# Mutations at the interface of a minibinder and a peptidylprolyl isomerase

The starting design, a helical minibinder of 81 residues, had no reliably predicted position on its target, a eukaryotic peptidylprolyl isomerase. All structures and binding effects were computed, and none was measured.

Target sequence: MGVDIVNIKDGDGVNFPKVGDTVRIHYTGTLKSDGKQFDSSVTRNRPFETQIGVGNVIRGWDEGVPKLSLGQKAKLIISSDFGYGARGAGGGSIPPNADLVFEVELLAINGKGVA

Starting design: MSEEERRRLIERRIREIENFFSGFPDFPQRIGRKFIRRLRKSRSPEEMERAFRRFERQFVLMSESKMELLRRMHEALAALL

Predicted structure:
Amino acid sequence: MGVDIVNIKDGDGVNFPKVGDTVRIHYTGTLKSDGKQFDSSVTRNRPFETQIGVGNVIRGWDEGVPKLSLGQKAKLIISSDFGYGARGAGGGSIPPNADLVFEVELLAINGKGVA
Amino acid sequence: MSEEERRRLIERRIREIENFFSGFPDFPQRIGRKFIRRLRKSRSPEEMERAFRRFERQFVLMSESKMELLRRMHEALAALL
């Protein structure tokens, strides 16, 4: 239960988001059960920005993203209770009790990107 | 309730939703602005519901608590139509 992180590409190992920081992230989200994509900032060609650690986004992101350093690419494997739980989301694209996989790349923290 | 009074209440509810999005960074505000634009064009509860479902598909990452708050504000708005 919770969020597991599987590294894909190392970040700088130094700059980690703090609670309240604004992060800029490219992500692709898929259902763990069958790999079906339900959302992607990459297909929209626009990075997602949010304050992290403050309940703006699902719990799996709030707890997982601060463990990534600037420039890191990783999979966040998120149990349903850290995602959307029994209710689901996305107008049905995320069914009840769905575990999620997000491939994420941390592009910037508070507007400061990879040098 | 007069037609003018209803329009003023609708605008107030829409601004409450706009203020909800003002607490997010640039990207969620852009999706929020598209949603607001669709709400302002809506003339029936059915059109508002379609706008809300479209927003839900476009911004999936919103926390459950924030989505529930937004849903309640949307329901209050739709009730004025």
């Amino acid at each position: 239960m919770g969020v597991d992180i599987v590294n894909i590409k190392d970040g700088d190992g130094v700059n980690f988001p703090k609670v309240g920081d604004t992060v800029r992230i490219h992500y692709t989200g898929t259902l763990k059960s069958d790999g079906k994509q339900f959302d992607s900032s990459v297909t929209r060609n626009r990075p997602f920005e949010t304050q992290i650690g403050v309940g703006n986004v699902i719990r799996g992101w709030d707890e997982g993203v601060p463990k990534l350093s600037l420039g890191q690419k990783a999979k966040l494997i998120i149990s349903s209770d850290f995602g959307y739980g029994a209710r689901g989301a996305g107008g049905g694209s995320i069914p009840p009790n769905a575990d999620l996989v997000f491939e994420v790349e941390l592009l910037a923290i508070n507007g400061k990107g990879v040098a | 309730m007069s037609e003018e009074e209803r329009r003023r209440l609708i605008e107030r509810r829409i601004r409450e939703i706009e203020n909800f999005f003002s607490g997010f960074p640039d990207f969620p505000q852009r999706i929020g602005r598209k949603f607001i634009r669709r709400l302002r064009k809506s003339r029936s509860p059915e059109e508002m519901e379609r706008a809300f479902r479209r927003f839900e598909r476009q911004f999936v990452l919103m926390s459950e608590s924030k989505m529930e708050l937004l849903r309640r504000m949307h329901e209050a708005l739709a009730a004025l139509l």

Each variant was made from and compared with the reference, the best design up to that point.

## L61Q/E64L

L61Q/E64L gave a predicted loss in binding. It made a binder loop residue polar and removed an acid from helix 4, but neither design could be placed reliably, so contacts offered no explanation.

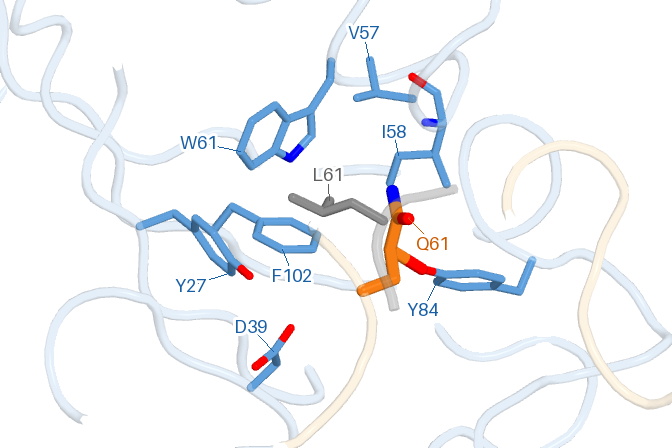
L61Q (old side chain gray, new orange) is shown with target residues in blue, including Y27, W61 and F102. Each close-up shows one of several predicted models, with close polar atoms joined by dashes; only those that persist from model to model count as bonds in the text.

## G23L/E64D/R71W

G23L/E64D/R71W was also expected to be a weaker binder. It added bulk to helices 1 and 4 and shortened an acidic side chain. The binding mode, and hence the cause, remained uncertain.

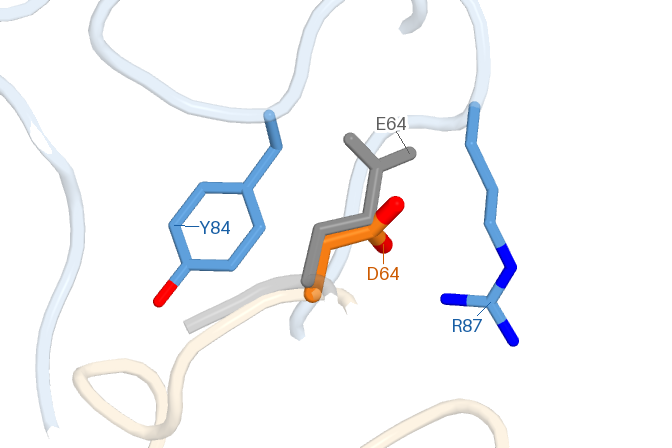
E64D is shown with target Y84 and R87.

## D26G/F27H/V60T

D26G/F27H/V60T produced a predicted gain and became the reference. The binder now had a defined position, with its H27 lying against and hydrogen-bonding to target R44, and its T60 grazing target F48. The new polar groups may have helped orient it, although no mutation was tested alone.

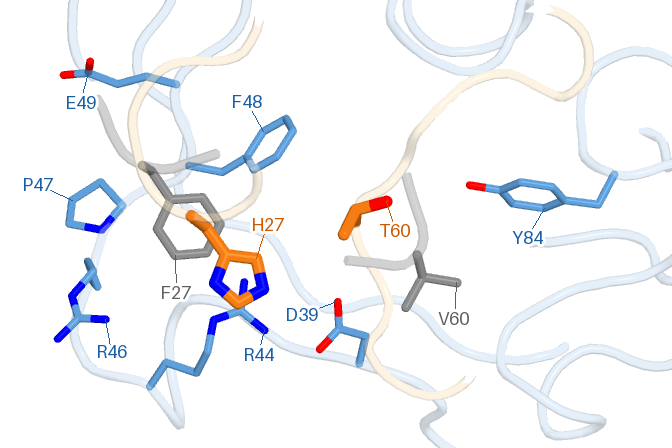
F27H and V60T appear with target residues including D39, R44, F48 and Y84.

## R30Y/T60W/S63Y

R30Y/T60W/S63Y caused a large predicted loss. Binder R30 had rested against target R46 despite their like charges, and binder S63 had hydrogen-bonded to the backbone of target G55. The variant could not be placed reliably, perhaps because the aromatic rings crowded the interface.

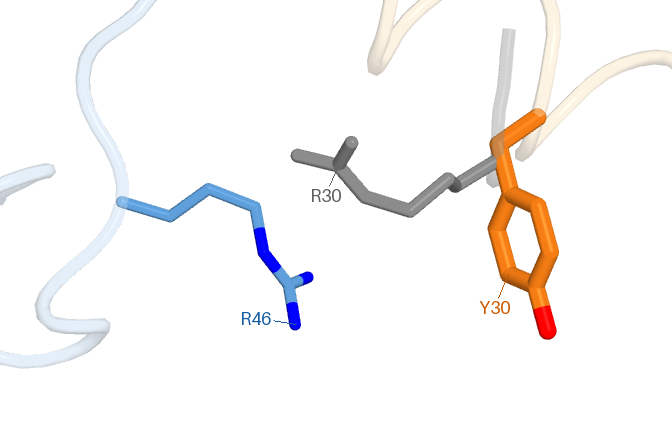
R30Y is shown near target R46, with the variant overlaid on the reference pose.

## E56Q/L69E

E56Q/L69E was expected to be a stronger binder and was carried forward. Binder residue 56 still only brushed target G90 and G91, and residue 69 had no persistent partner, so direct contacts did not explain the gain. Elsewhere, binder P25 met target Q51, while H27 shifted from target R44 to R46 and hydrogen-bonded to the P47 backbone.

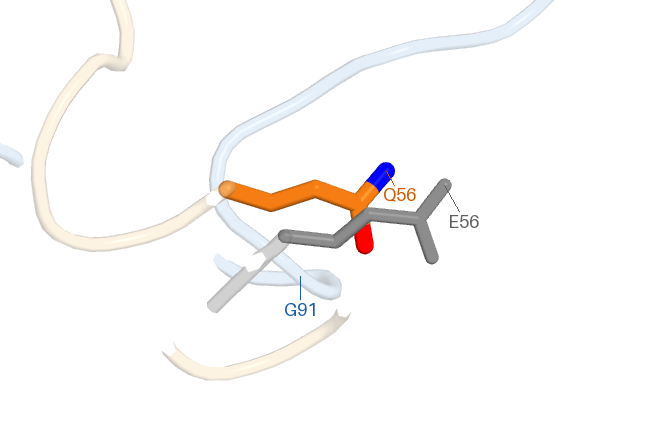
E56Q is shown beside target G91.

## T60N

T60N alone led to a large predicted loss. In the reference, binder T60 lay against target D39 and hydrogen-bonded to it, while its backbone bonded to target Y84. Asparagine retained only a marginal contact with Y84, suggesting that the site suited threonine's short, branched shape and hydroxyl better than a longer amide.

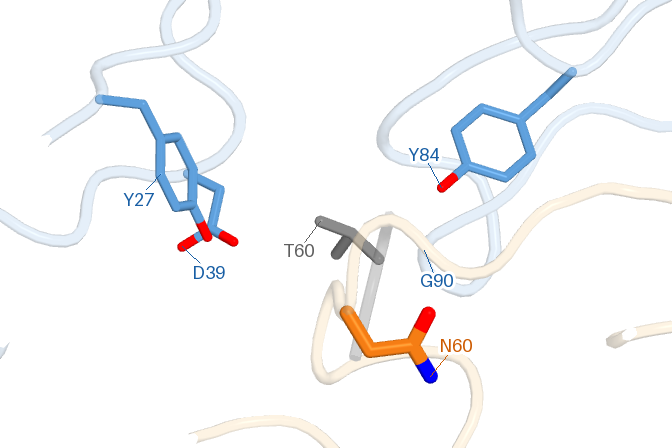
T60N appears with target Y27, D39, Y84 and G90.

## S63A

S63A left predicted binding essentially unchanged and was not adopted. Alanine lost the hydrogen bond to target G55 but kept the backbone bond to target N56 and rested against N56 and V57. The serine hydroxyl therefore seemed dispensable.

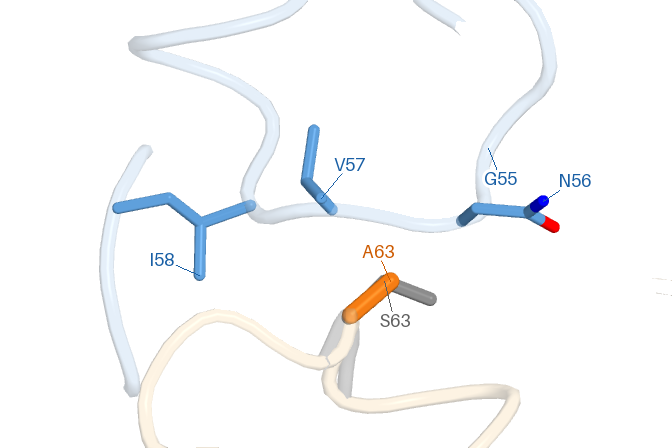
S63A is shown along target G55, N56, V57 and I58.

## S63M/E64I/R71F

S63M/E64I/R71F was expected to be a much weaker binder. Hydrophobic residues replaced binder S63, beside target V57, and binder E64 and R71, near target R87, and no dependable placement remained. Methionine may have been too large where serine and alanine fitted, but its effect was not isolated.

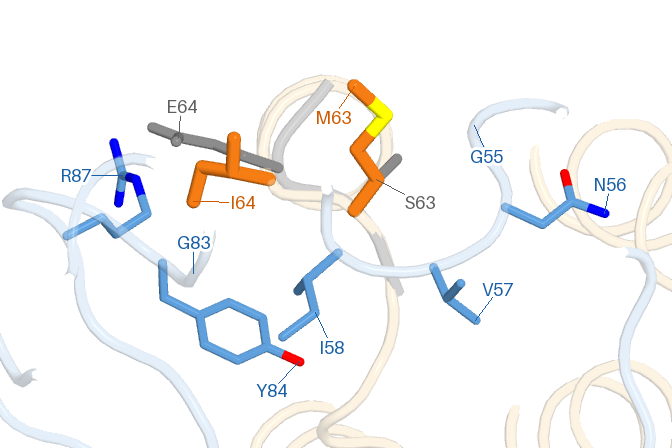
S63M and E64I appear with target residues including N56, V57, Y84 and R87.

## E64P

E64P yielded a large predicted gain and joined the reference. Glutamate had only skimmed target Y84, G85 and R87, whereas proline sat against Y84. Its ring probably offered the tyrosine a compact nonpolar surface, and its restricted backbone may have steadied the start of helix 4.

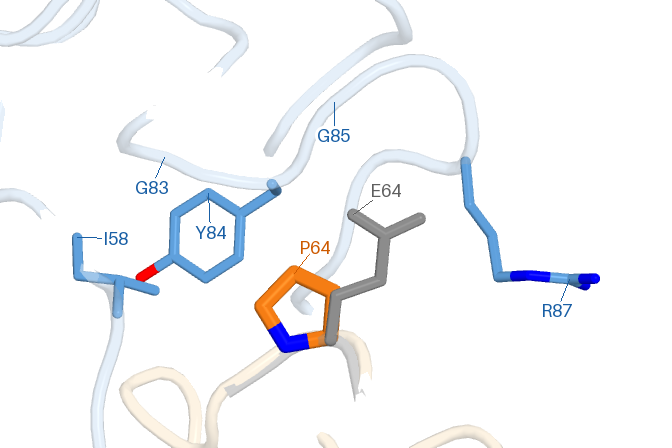
E64P is shown with target residues including Y84, G85 and R87.

## P25L/H27F/S42A

With P25L/H27F/S42A, the predicted loss was large. Binder H27 had by now lain against target R46, F48 and E49, sharing a backbone hydrogen bond with E49. Phenylalanine contacted target R44 and F48 without that bond, and binder residue 25 moved from target Q51 to T22, suggesting that the segment had slipped. Binder residue 42 had no lasting contact in either design.

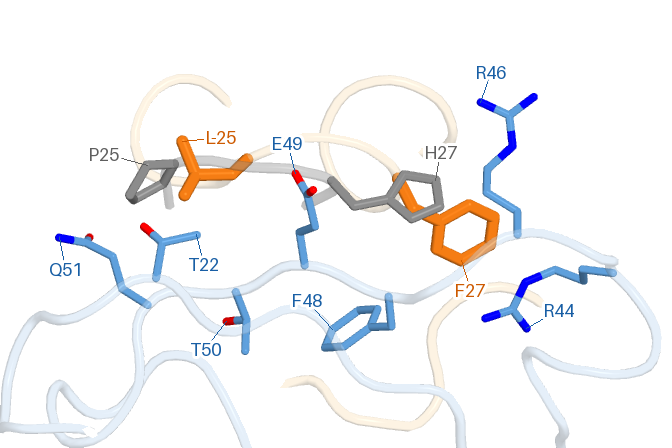
H27F and P25L appear with target residues including T22, F48, E49 and Q51.

## L61T

L61T was expected to bind much more weakly. Binder L61 had filled a hydrophobic pocket formed by target Y27, F48, V57, I58, W61 and F102. Threonine kept the backbone hydrogen bond to I58 but lost the packing against V57, I58 and F102. It was probably too small and polar for the cavity.

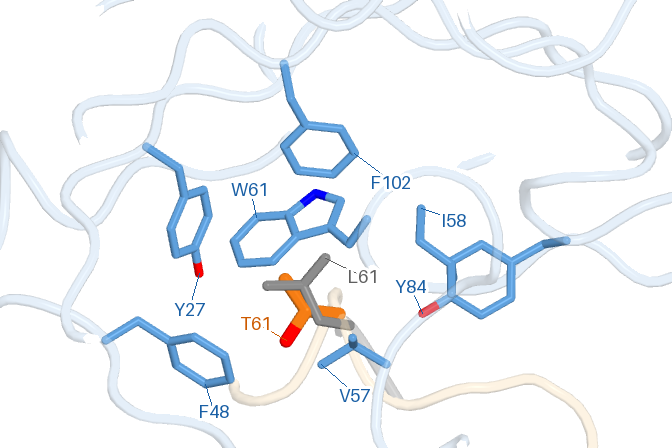
L61T is shown among target residues including F48, V57, I58, W61 and F102.

## Q56N/F59L/T60L

Q56N/F59L/T60L resulted in a large predicted loss. Binder residue 56 stayed peripheral, but residue 59 left target F48 and residue 60 lost its bonds to target D39 and Y84. Leucine supplied neither an aromatic face nor a hydroxyl, which plausibly loosened the loop.

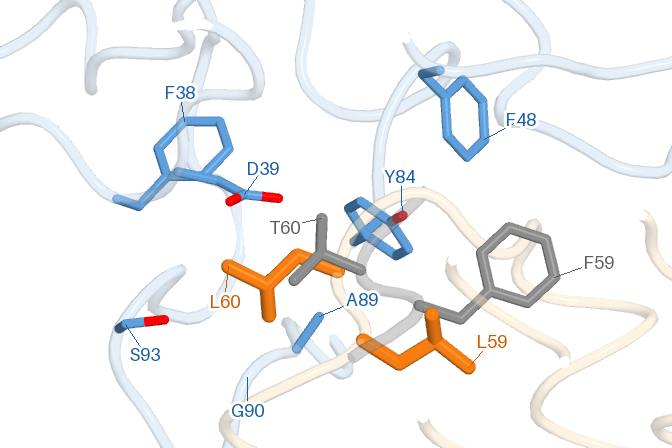
F59L and T60L appear with target residues including D39, F48 and Y84.

## L61I/P64N/R71W

L61I/P64N/R71W was expected to be a weaker binder. Isoleucine stayed in the pocket but no longer fitted against target Y27 and I58. Asparagine kept contact with target Y84 and bonded to its backbone, while tryptophan lost contact with target R87. Altered branching in the pocket or the missing proline could each have contributed.

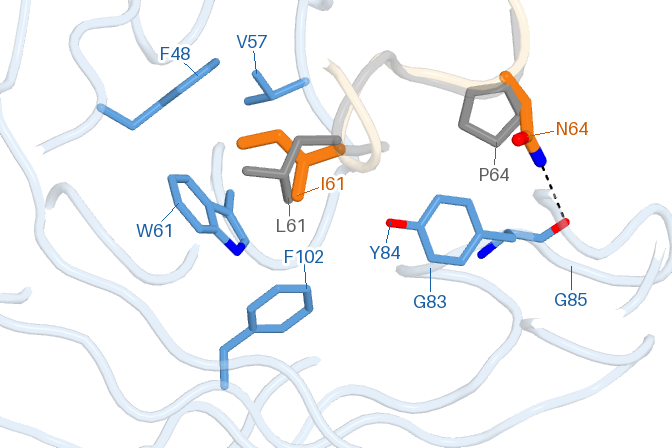
L61I and P64N are shown with target residues including F48, W61 and Y84.

## P28F

P28F brought a large predicted loss. Phenylalanine kept proline's contact with target F48 and added V57, but binder G23, P25 and H27 lost their respective interactions with target N56, Q51 and R46. The larger residue apparently displaced its neighbours.

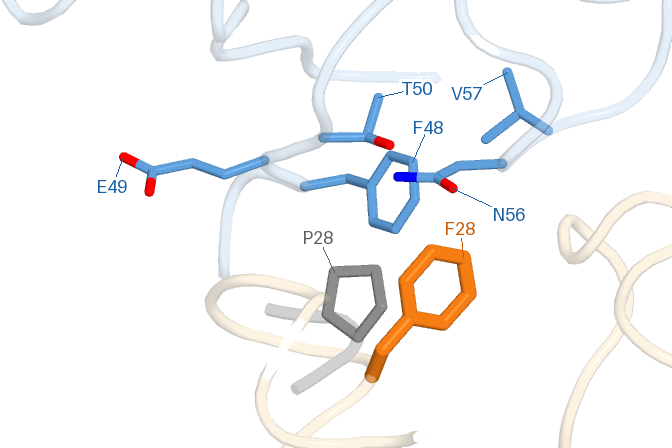
P28F appears with target residues including F48, N56 and V57.

## F59D/L61T

F59D/L61T was expected to be a far weaker binder. Aspartate lost phenylalanine's contact with target F48, while threonine touched only F48 and no longer bonded to the target I58 backbone. Polar replacements seemed poorly matched to this hydrophobic surface, as with L61T alone.

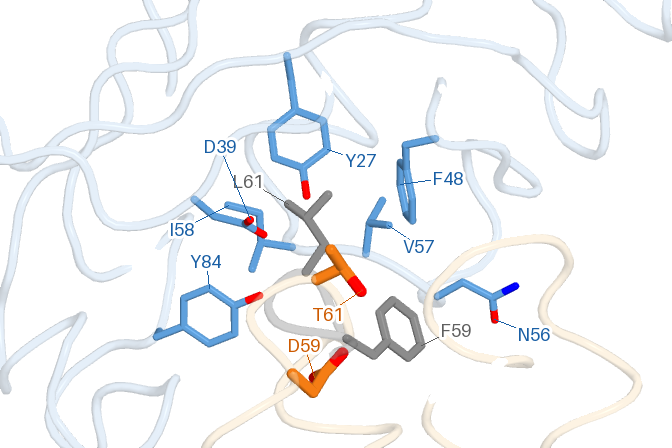
L61T and F59D are shown with target residues including Y27, F48 and I58.

## G26H/H27E/M62A

For G26H/H27E/M62A, a large loss was predicted. Binder E27 formed a salt bridge with target R46 but gave up histidine's contacts with target F48 and E49, including the backbone bond. Binder residues 26 and 62 were marginal contacts at most. The charge pair apparently could not offset the other changes.

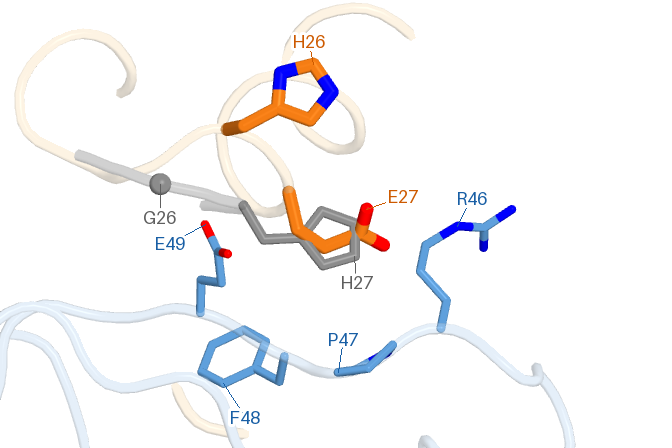
H27E and G26H appear with target R46, P47, F48 and E49.

## H27F/P28A/T60P

H27F/P28A/T60P also gave a large predicted loss. Binder F27 retained only target F48, A28 had no stable partner, and P60 lay against target D39 without hydrogen-bonding to it. Both interface segments lost interactions, so the cause could not be assigned to one mutation.

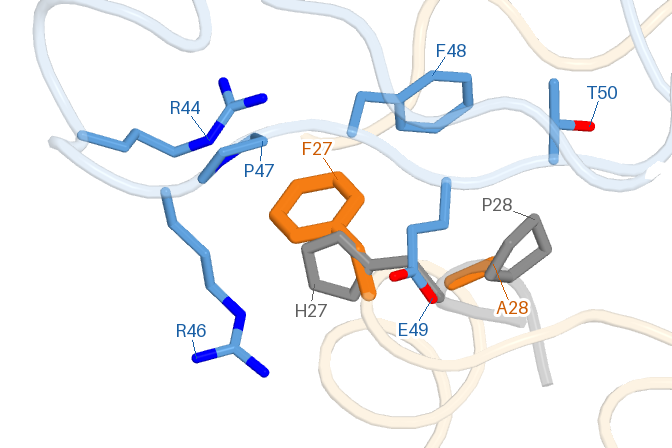
H27F and P28A are shown with target residues including R46, F48 and E49.

## The final design and the target's preferences

The best design carried D26G/F27H/E56Q/V60T/E64P/L69E. It had a confidently modelled interface and was expected to be a much stronger binder than the starting design.

Final design: MSEEERRRLIERRIREIENFFSGFPGHPQRIGRKFIRRLRKSRSPEEMERAFRRFQRQFTLMSPSKMEELRRMHEALAALL

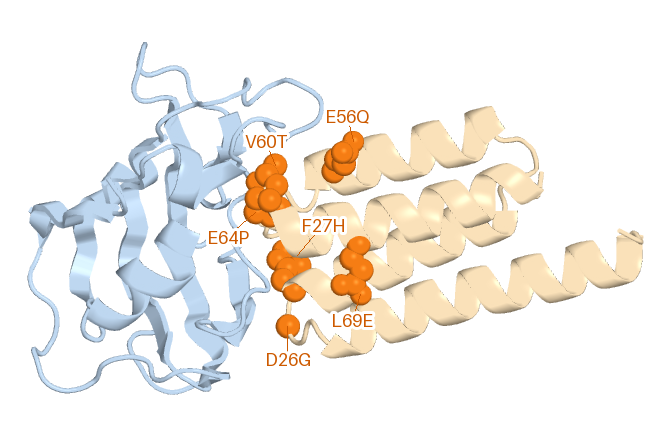
The final complex is shown with the target pale blue, the binder pale orange and the mutated side chains as orange spheres.

The predictions favored a binder loop that placed leucine at position 61 in the target's hydrophobic pocket and formed backbone hydrogen bonds with target I58 and N56. Around it, they favored threonine at 60 for target D39, a small residue such as serine or alanine at 63, and proline at 64 against target Y84. Phenylalanine at 59 covered target F48, although it was never changed alone.

A second binder segment lay along target R46 to Q51. Here the predictions favored proline at 28 and, on evidence from combined mutations only, histidine at 27 and proline at 25. Binder E68 also formed a salt bridge with target R87, whose contribution was untested.

The predictions disfavored polar residues at 61, replacement of threonine at 60, and bulk at 28 or probably 63. A new contact or salt bridge did not bring a predicted gain in variants that disturbed these anchoring positions.